Side-chain swaps in a nanobody against a DUF2624 protein

A phenylalanine near the N-terminus stands out on the target, a DUF2624 domain-containing protein from Bacillaceae. It projects from a helix, and the first two binding loops of the starting nanobody (VHH) gather around its ring. All structures and binding effects here are inferred by computation, not observed.

Target sequence: MKLFETIINMKLNRITTGELLSFSAQQGVTLSNSEAEQIVRLLKGKSINIFDESQRKELLVQIEQIVGSNRAKQIEQLFYSLTGN

Starting nanobody: EVQVVESGGGLVQPGGSLRLSCAASGFTSGDVIVRIGWYRQAPGNQHERVAIISYFGKTDYPDSVKGRFTISRDNAKNTGYLQMNSLKSEDTAVYYCATRAVRETALLETYWGQGTQVTVSS

The predicted pose of the binder on its target:
């Protein structure tokens, strides 16, 4: 796994609710505290490899169930921002 | 403390060239700059994006500079560069570097330099 990908995955594995709220607000995606906590539970300590397409798609399905289709789509676009694509 | 410092601006004649540098410091080994961008602002105008480059080297330019400007980066030095060729009077502006990073302390943050003046004039 490349150093870039390792750093991103490690950050997601240690993410906090406060960091997610701050990031989403910066990107124009409004999350409630409860929604952010639920998303963090999907990420923190789970060792997700966001660069693996299957793991990423499964995660996005779970996020969609929390925040709905529109905000899930916006969150998918933020993944591309993190990865520089 | 993260600092972003631009350099390489100055006075140049039309048709000339300049190379701008963007040096970022204060990042730790657990941080990564995911994108470097150059923006410019002339008096009375809004900021205009000039070039962006991803960590992996994917670039994007507006039509106003495409073919004349080239962005590059050195990931080991956390430094970005803007090569500006065939400069025109309308390129006169303050040029700003922005670095967008994933950090141990934050998921994603953007850091701006203070700007460097580019003046194209006879």
């Amino acid at each position: 796994m490349k150093l870039f990908e390792t750093i991103i995955n490690m950050k997601l594995n240690r993410i906090t609710t406060g960091e997610l709220l701050s990031f989403s607000a910066q990107q124009g995606v409004t999350l409630s505290n409860s929604e952010a906590e639920q998303i963090v539970r999907l990420l923190k300590g789970k060792s997700i490899n966001i660069f693996d397409e299957s793991q990423r798609k499964e995660l996005l399905v779970q996020i969609e169930q929390i925040v709905g289709s529109n905000r899930a789509k916006q969150i998918e676009q933020l993944f591309y921002s993190l990865t520089g694509n | 403390e993260v600092q972003v410092v631009e350099s390489g601006g100055g006075l140049v004649q039309p048709g000339g060239s300049l190379r701008l540098s963007c040096a970022a410091s204060g990042f730790t080994s657990g941080d990564v700059i995911v994108r470097i961008g150059w923006y410019r602002q002339a008096p009375g105008n809004q900021h205009e994006r000039v070039a962006i480059i991803s960590y992996f080297g994917k670039t994007d330019y507006p039509d106003s500079v495409k073919g004349r400007f080239t962005i590059s980066r050195d990931n080991a030095k956390n430094t970005g560069y803007l090569q500006m060729n065939s400069l025109k009077s309308e390129d006169t502006a303050v040029y700003y570097c922005a670095t967008r990073a994933v950090r141990e302390t934050a998921l994603l943050e953007t850091y701006w330099g203070q700007g460097t003046q580019v003046t194209v004039s006879s």

Numbering runs sequentially along each chain, not by an antibody scheme. At the start, binder Val32 and Val34 in CDR1 and Tyr55 and Phe56 in CDR2 surround that ring, target Phe4. In CDR3, Val102 meets target Ile8 and Lys11, Arg103 and Glu104 make backbone hydrogen bonds to target Lys11, and Leu107 and Leu108 cover target Phe23. Each round edits the running best, initially this design.

Round 1. The swap p.Tyr55Arg replaces a CDR2 ring that rests on target Phe4. With it installed, the nanobody is predicted to prove an inferior binder. No reliable pose emerges, so the new contacts are unknown, but a flexible, charged side chain is plausibly a poor partner for a phenyl ring. Tyr55 stays.

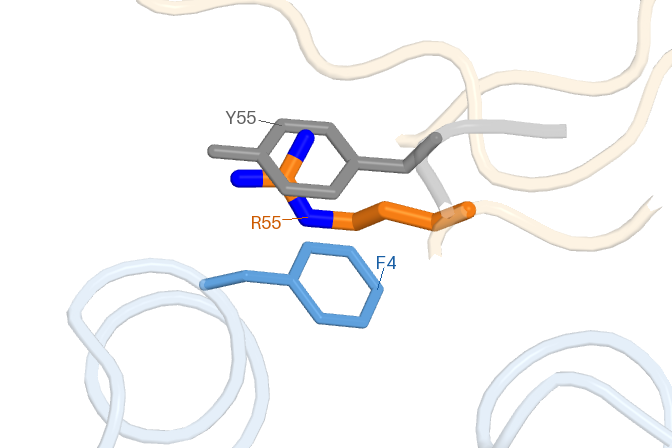
The p.Tyr55Arg swap beside target Phe4, with the old side chain gray, the new one orange and the target blue. Dashes in these pictures mark polar contacts in a single prediction; a bond that most other predictions lack is treated as absent in the text.

Round 2. In CDR3, p.Leu107Trp enlarges a side chain lying against target Ile15 and Phe23. With this swap, the design likely ranks below the running best in predicted binding. It cannot be placed on the target with confidence, perhaps because the indole is too bulky for the space that leucine fills. Leu107 stays.

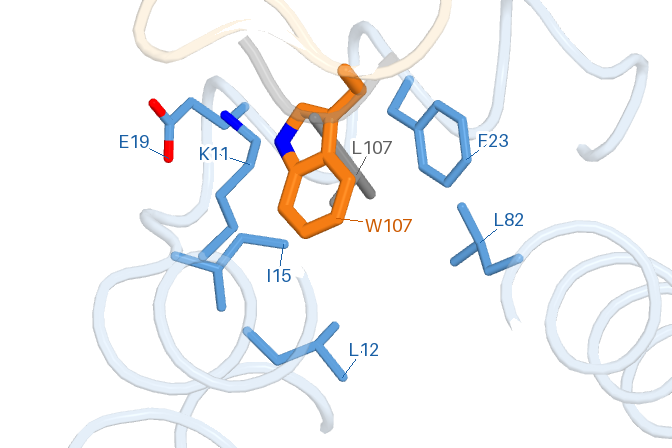
The p.Leu107Trp swap among target Lys11, Leu12, Ile15, Glu19, Phe23 and Leu82.

Round 3. Next door, p.Leu108Tyr changes a residue that contacts target Phe23 and Leu82. Provided the tyrosine is present, the binder's hold on the target is expected to tighten. Tyr108 remains against target Phe23 and adds a backbone hydrogen bond to target Gln26. Both it and binder Val34 lose touch with target Leu82, and binder Arg100 loses its hydrogen bond to target Gln27. Aromatic packing and the new bond may outweigh those losses. Tyr108 is carried forward.

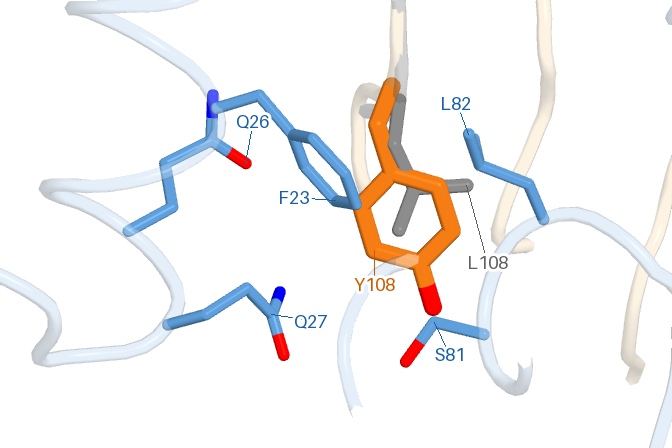
The p.Leu108Tyr swap with target Phe23, Gln26, Gln27, Ser81 and Leu82.

Round 4. The swap p.Phe56Gly removes a CDR2 ring that lies on target Met1 and Phe4. With glycine installed, the nanobody is predicted to prove a far inferior binder. No dependable pose is found; lost nonpolar surface and a floppier loop are both plausible causes. Phe56 stays.

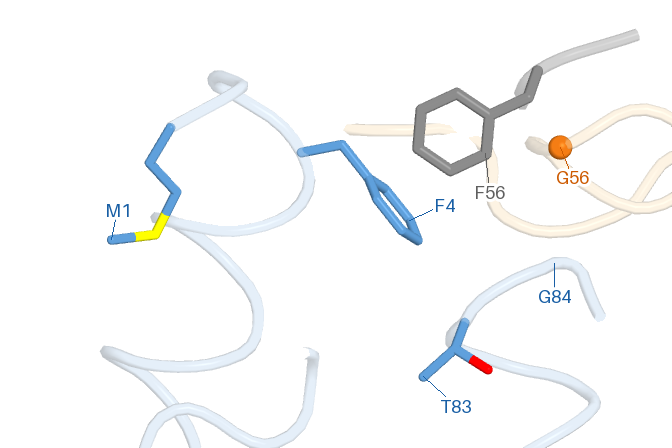
The p.Phe56Gly swap near target Met1, Phe4, Thr83 and Gly84.

Round 5. The pair p.Val32Leu + p.Tyr108Leu lengthens a CDR1 valine touching target Phe4 and Ile7, and reverts the tyrosine that engages target Phe23 and Gln26. With both, the design likely ranks far below the running best in computed binding. Its placement is uncertain. The reversion undoes round 3, and the size of the drop hints that Leu32 adds a cost, possibly through crowding. Neither swap is kept.

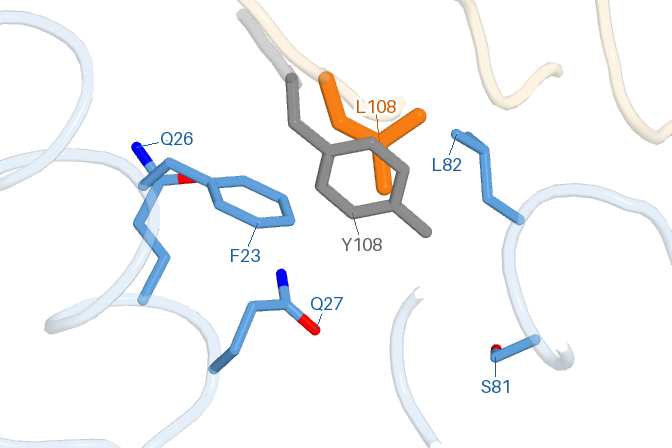
The p.Tyr108Leu swap with target Phe23, Gln26, Gln27, Ser81 and Leu82.

Round 6. In CDR3, p.Arg103Leu alters a residue whose contact is a backbone hydrogen bond to target Lys11. Provided leucine is present, the modelled hold loosens. The bond survives, so the contacts do not explain the result; arginine may contribute through its charge or the loop's shape. Arg103 stays.

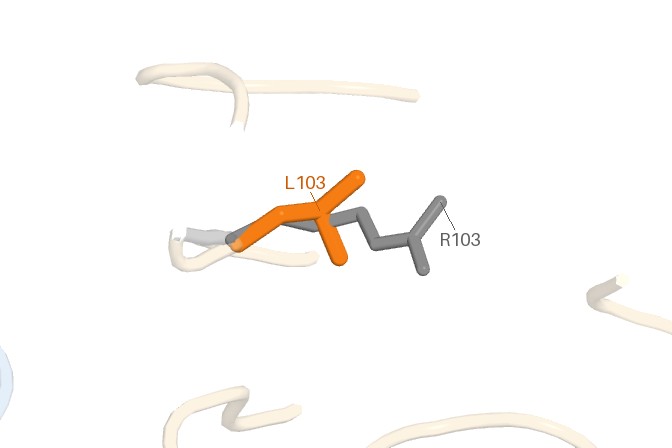
The p.Arg103Leu swap, with no target residue near enough to draw.

Round 7. The pair p.Asp31Glu + p.Arg100Asn changes a CDR1 aspartate that grazes target Ile7 and a CDR3 arginine that now has no lasting target contact. With both installed, the nanobody is predicted to prove a far superior binder. Glu31 still only grazes target Ile7, and Asn100 finds no steady partner, so direct contacts offer no explanation. Loop shape or reduced positive charge might matter, but neither swap can be credited alone. Both are carried forward.

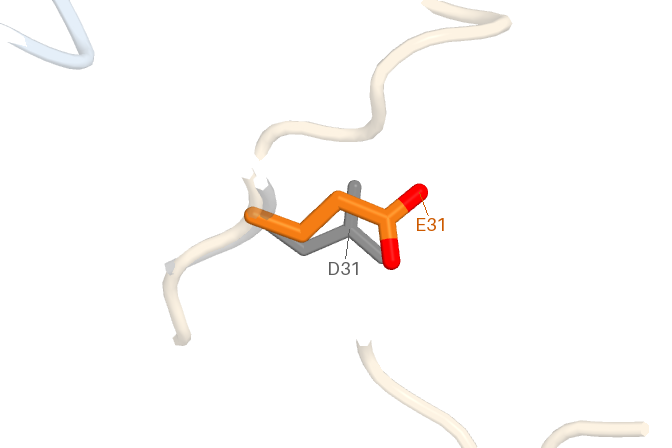
The p.Asp31Glu swap, with no target residue within drawing range.

Round 8. In CDR3, p.Arg103Asp + p.Ala106Trp replaces the arginine whose backbone bonds to target Lys11 and an alanine that skims target Lys11 and Glu19. With this pair, the design likely ranks far below the running best in predicted binding. No trustworthy pose results. The charge reversal, the added bulk or both could be responsible, and neither swap is kept.

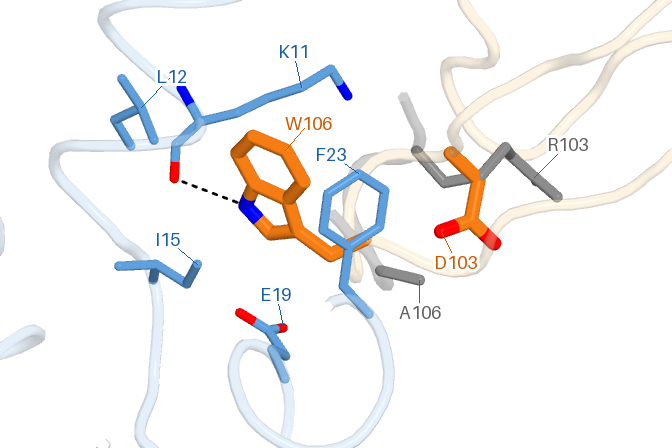
The p.Arg103Asp + p.Ala106Trp swaps with target Lys11, Leu12, Ile15, Glu19 and Phe23.

Round 9. The swap p.Val32Ala trims the CDR1 side chain against target Phe4 and Ile7. Provided alanine is present, the binder's hold is expected to stay about the same. Ala32 reaches the same target residues, and binder Val34 regains target Leu82, which suggests that a small side chain suffices here. The running best keeps Val32.

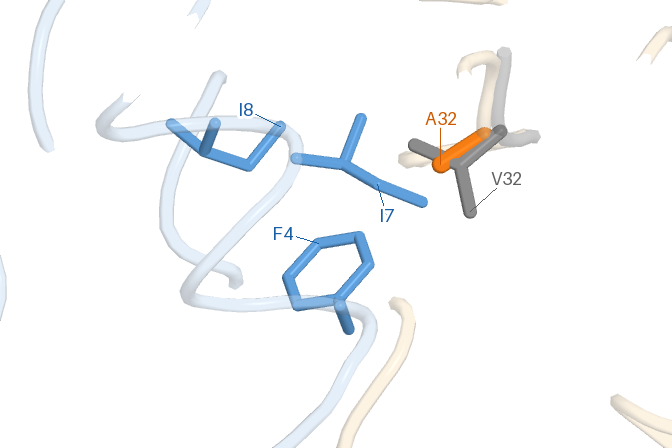
The p.Val32Ala swap beside target Phe4, Ile7 and Ile8.

Round 10. The swap p.Tyr108Ile replaces a ring that now touches target Phe23 and Ser81, at a residue with a backbone hydrogen bond to target Gln26. With isoleucine installed, the nanobody is predicted to prove an inferior binder. Ile108 meets target Phe23 and Leu82 but lacks that bond. Among other shifts, binder Ser54 lets go of target Gly84, while binder Arg35 gains a hydrogen bond to target Ser81. A branched aliphatic side chain seems to seat the binder less well than the ring. Tyr108 stays.

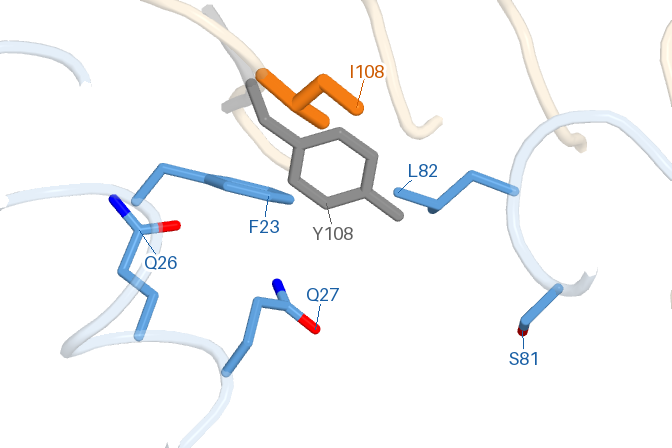
The p.Tyr108Ile swap among target Phe23, Gln26, Gln27, Ser81 and Leu82.

Round 11. The pair p.Glu31Phe + p.Phe56Tyr changes the glutamate at the fringe of target Ile7 and adds a hydroxyl to the ring on target Met1 and Phe4. With both, the design likely ranks below the running best in modelled binding. Phe31 hardly reaches target Ile7, while Tyr56 contacts target Lys2 and Phe4 and hydrogen-bonds to target Glu5. Binder Arg103 loses its backbone bond to target Lys11, which may contribute, though this round alone cannot separate the swaps. The pair is set aside.

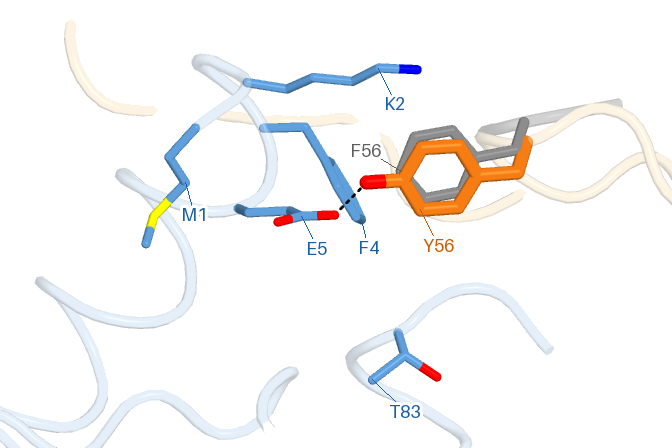
The p.Phe56Tyr swap with target Met1, Lys2, Phe4, Glu5 and Thr83.

Round 12. Here p.Phe56Tyr comes alone, again at the ring lying on target Met1 and Phe4. Provided this tyrosine is present, the binder's hold is predicted to tighten. Tyr56 contacts target Lys2, Phe4 and Gly84, hydrogen-bonds to target Glu5, and pairs backbone to backbone with target Gly84. Binder Tyr55 also reaches target Gly84, and binder Ser54 and Lys58 reach target Asn85. The hydroxyl probably suits the nearby carboxylate and helps CDR2 settle against the target's C-terminus. The comparison points to Phe31 as the liability in round 11, perhaps as an exposed nonpolar ring. Tyr56 is carried forward.

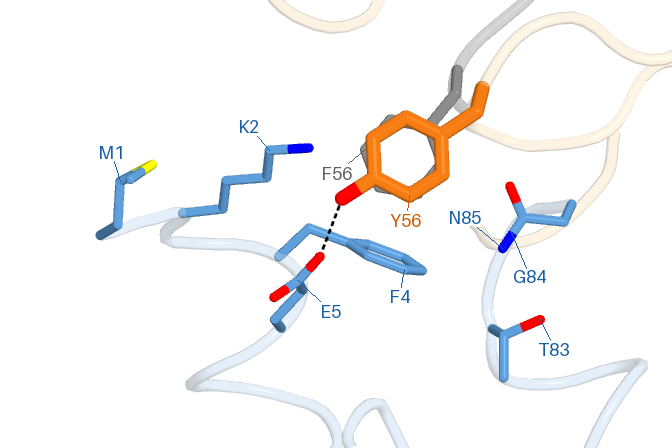
The p.Phe56Tyr swap with target Met1, Lys2, Phe4, Glu5, Thr83, Gly84 and Asn85.

Round 13. The swap p.Tyr108Asp puts a short acid where tyrosine covers target Phe23 and Leu82 and makes a backbone bond to target Gln26. With aspartate installed, the nanobody is expected to prove an inferior binder. Of those partners, Asp108 keeps only Phe23. Binder Leu107 gains target Lys11 and Ile15, but CDR2 loses some contact with the target's C-terminus. A carboxylate is probably ill suited to this largely nonpolar patch. Tyr108 stays.

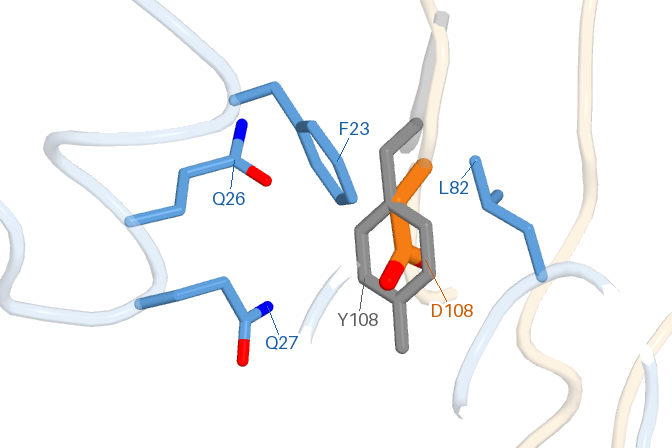
The p.Tyr108Asp swap beside target Phe23, Gln26, Gln27 and Leu82.

Round 14. The swap p.Tyr56Gly removes the side chain spanning target Lys2, Phe4, Glu5 and Gly84. With glycine, the design likely ranks below the running best in computed binding. Gly56 merely brushes target Met1, and binder Tyr55 trades target Gly84 for Met1. The ring appears to help link the two ends of the target chain, which glycine cannot do. Tyr56 stays.

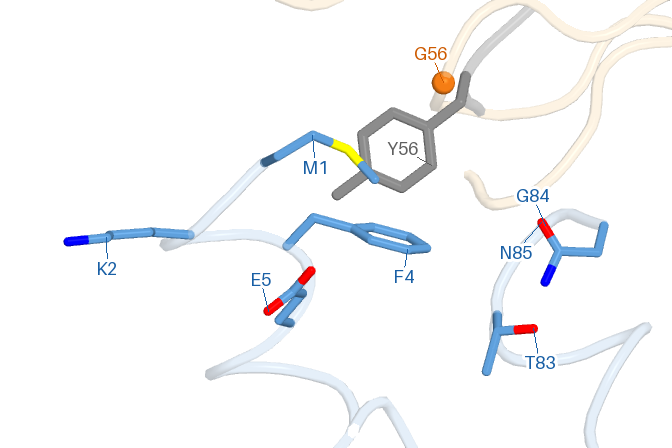
The p.Tyr56Gly swap near target Met1, Lys2, Phe4, Glu5, Thr83, Gly84 and Asn85.

Round 15. In CDR1, p.Val34Ala shortens another neighbour of target Phe4. Provided alanine is present, the modelled hold loosens greatly. Ala34 still touches target Phe4, but binder Tyr55 and Tyr56 both lose contact with target Gly84. Valine's bulk may support the seating of CDR2, a role that its direct contact would not reveal. Val34 stays.

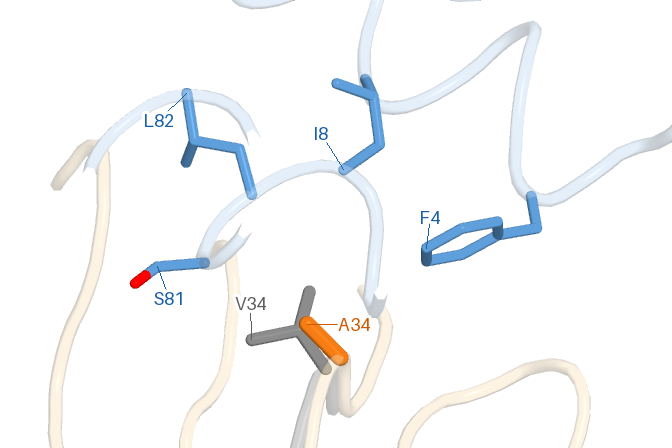
The p.Val34Ala swap among target Phe4, Ile8, Ser81 and Leu82.

Round 16. The pair p.Val32Leu + p.Tyr108Met changes the valine on target Phe4 and Ile7 and the tyrosine engaging target Phe23, Gln26 and Leu82. With both installed, the nanobody is predicted to prove a far inferior binder. The new residues keep their nonpolar partners, but the bond to target Gln26 disappears, as does the one from binder Tyr56 to target Glu5. Either swap might shift the fit, and neither is kept.

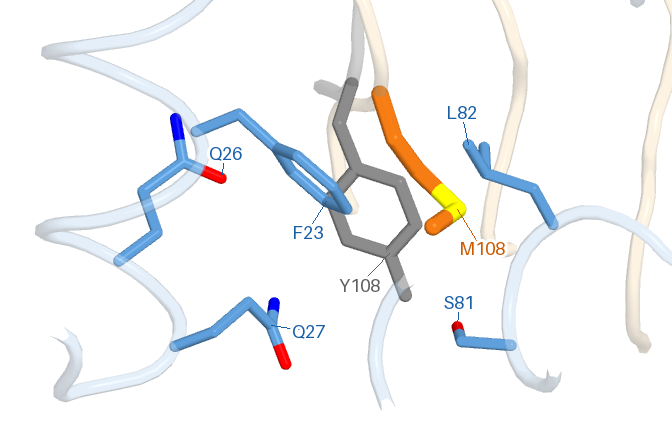
The p.Tyr108Met swap with target Phe23, Gln26, Gln27, Ser81 and Leu82.

Round 17. The swap p.Arg103Gly removes the side chain from a CDR3 residue whose backbone bonds to target Lys11. With glycine, the design likely ranks far below the running best in predicted binding. The bond gives way to a glancing contact. Since leucine preserves it at a smaller cost, a side chain here may help hold the backbone in position. Arg103 stays.

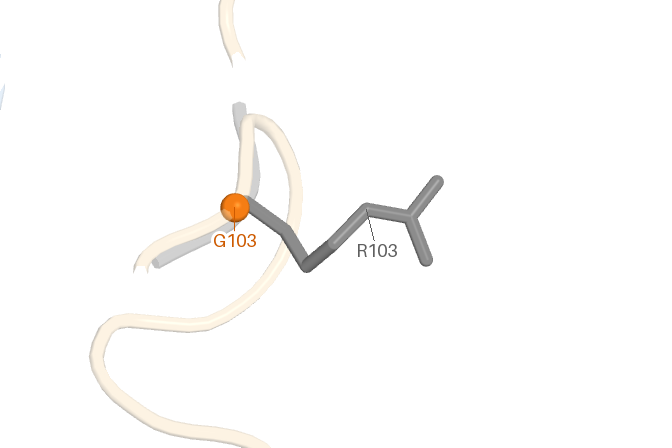
The p.Arg103Gly swap, with no target residue close enough to appear.

Round 18. In CDR1, p.Gly30Leu adds a side chain where glycine only skims target Ile7. Provided leucine is present, the binder's hold is expected to remain much the same. Leu30 lightly brushes target Ile7 and Met10, probably burying too little surface to help. Some CDR2 contacts with target Gly84 and Asn85 lapse without evident cost. The running best keeps Gly30.

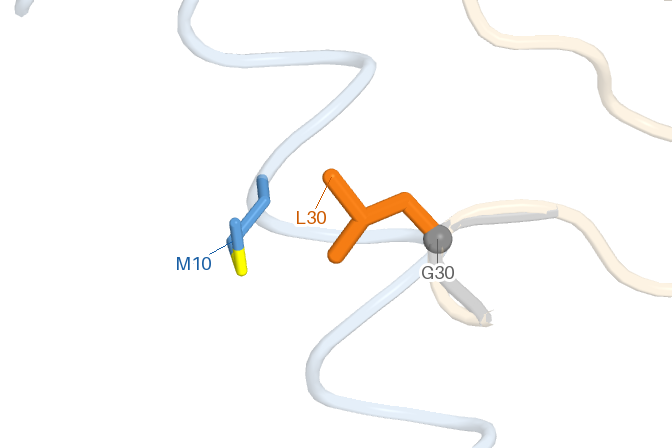
The p.Gly30Leu swap beside target Met10.

The overall best is the design from round 12, carrying p.Asp31Glu + p.Phe56Tyr + p.Arg100Asn + p.Leu108Tyr. It is predicted to bind far better than the start, and its interface is modelled with confidence.

Final nanobody: EVQVVESGGGLVQPGGSLRLSCAASGFTSGEVIVRIGWYRQAPGNQHERVAIISYYGKTDYPDSVKGRFTISRDNAKNTGYLQMNSLKSEDTAVYYCATNAVRETALYETYWGQGTQVTVSS

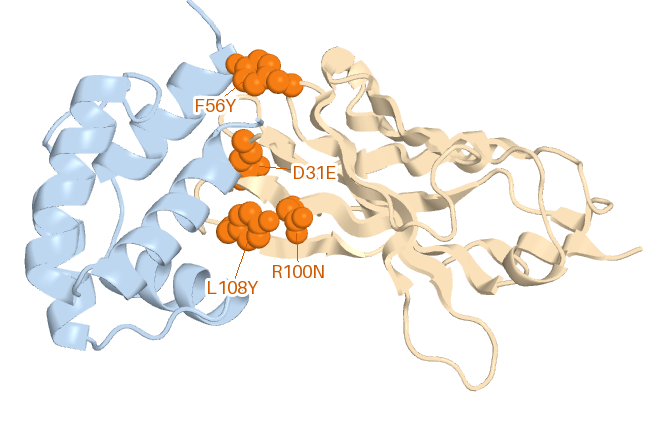
The whole final complex, with the target pale blue, the binder pale orange and the side chains that differ from the start as orange spheres.

The predictions favor a binder that covers both target Phe4 and target Phe23. Around Phe4, they favor a small nonpolar residue at binder position 32, valine over alanine at 34, and aromatic rings at 55 and 56. Tyrosine does best among the residues tried at 56, where it also bonds to target Glu5. The accompanying CDR2 contacts with target Gly84 and Asn85 are a less certain guide, since some can lapse with little predicted change.

At target Phe23, the predictions favor leucine at binder position 107 and tyrosine at 108, the only residue tried there that shows the backbone bond to target Gln26. Between the two patches, binder Val102 and the backbones of Arg103 and Glu104 engage target Lys11, with arginine preferred at 103. Binder Glu31 and Asn100 are favored as a pair, despite having almost no direct contact.

The predictions disfavor, on the binder, glycine at 56 or 103, leucine at 103, arginine at 55, tryptophan at 107, phenylalanine at 31, and aliphatic or acidic replacements for Tyr108. Leu32, Asp103, Trp106 and Met108 appear only in pairs that fare poorly, so each calls for caution, although its own effect is unresolved.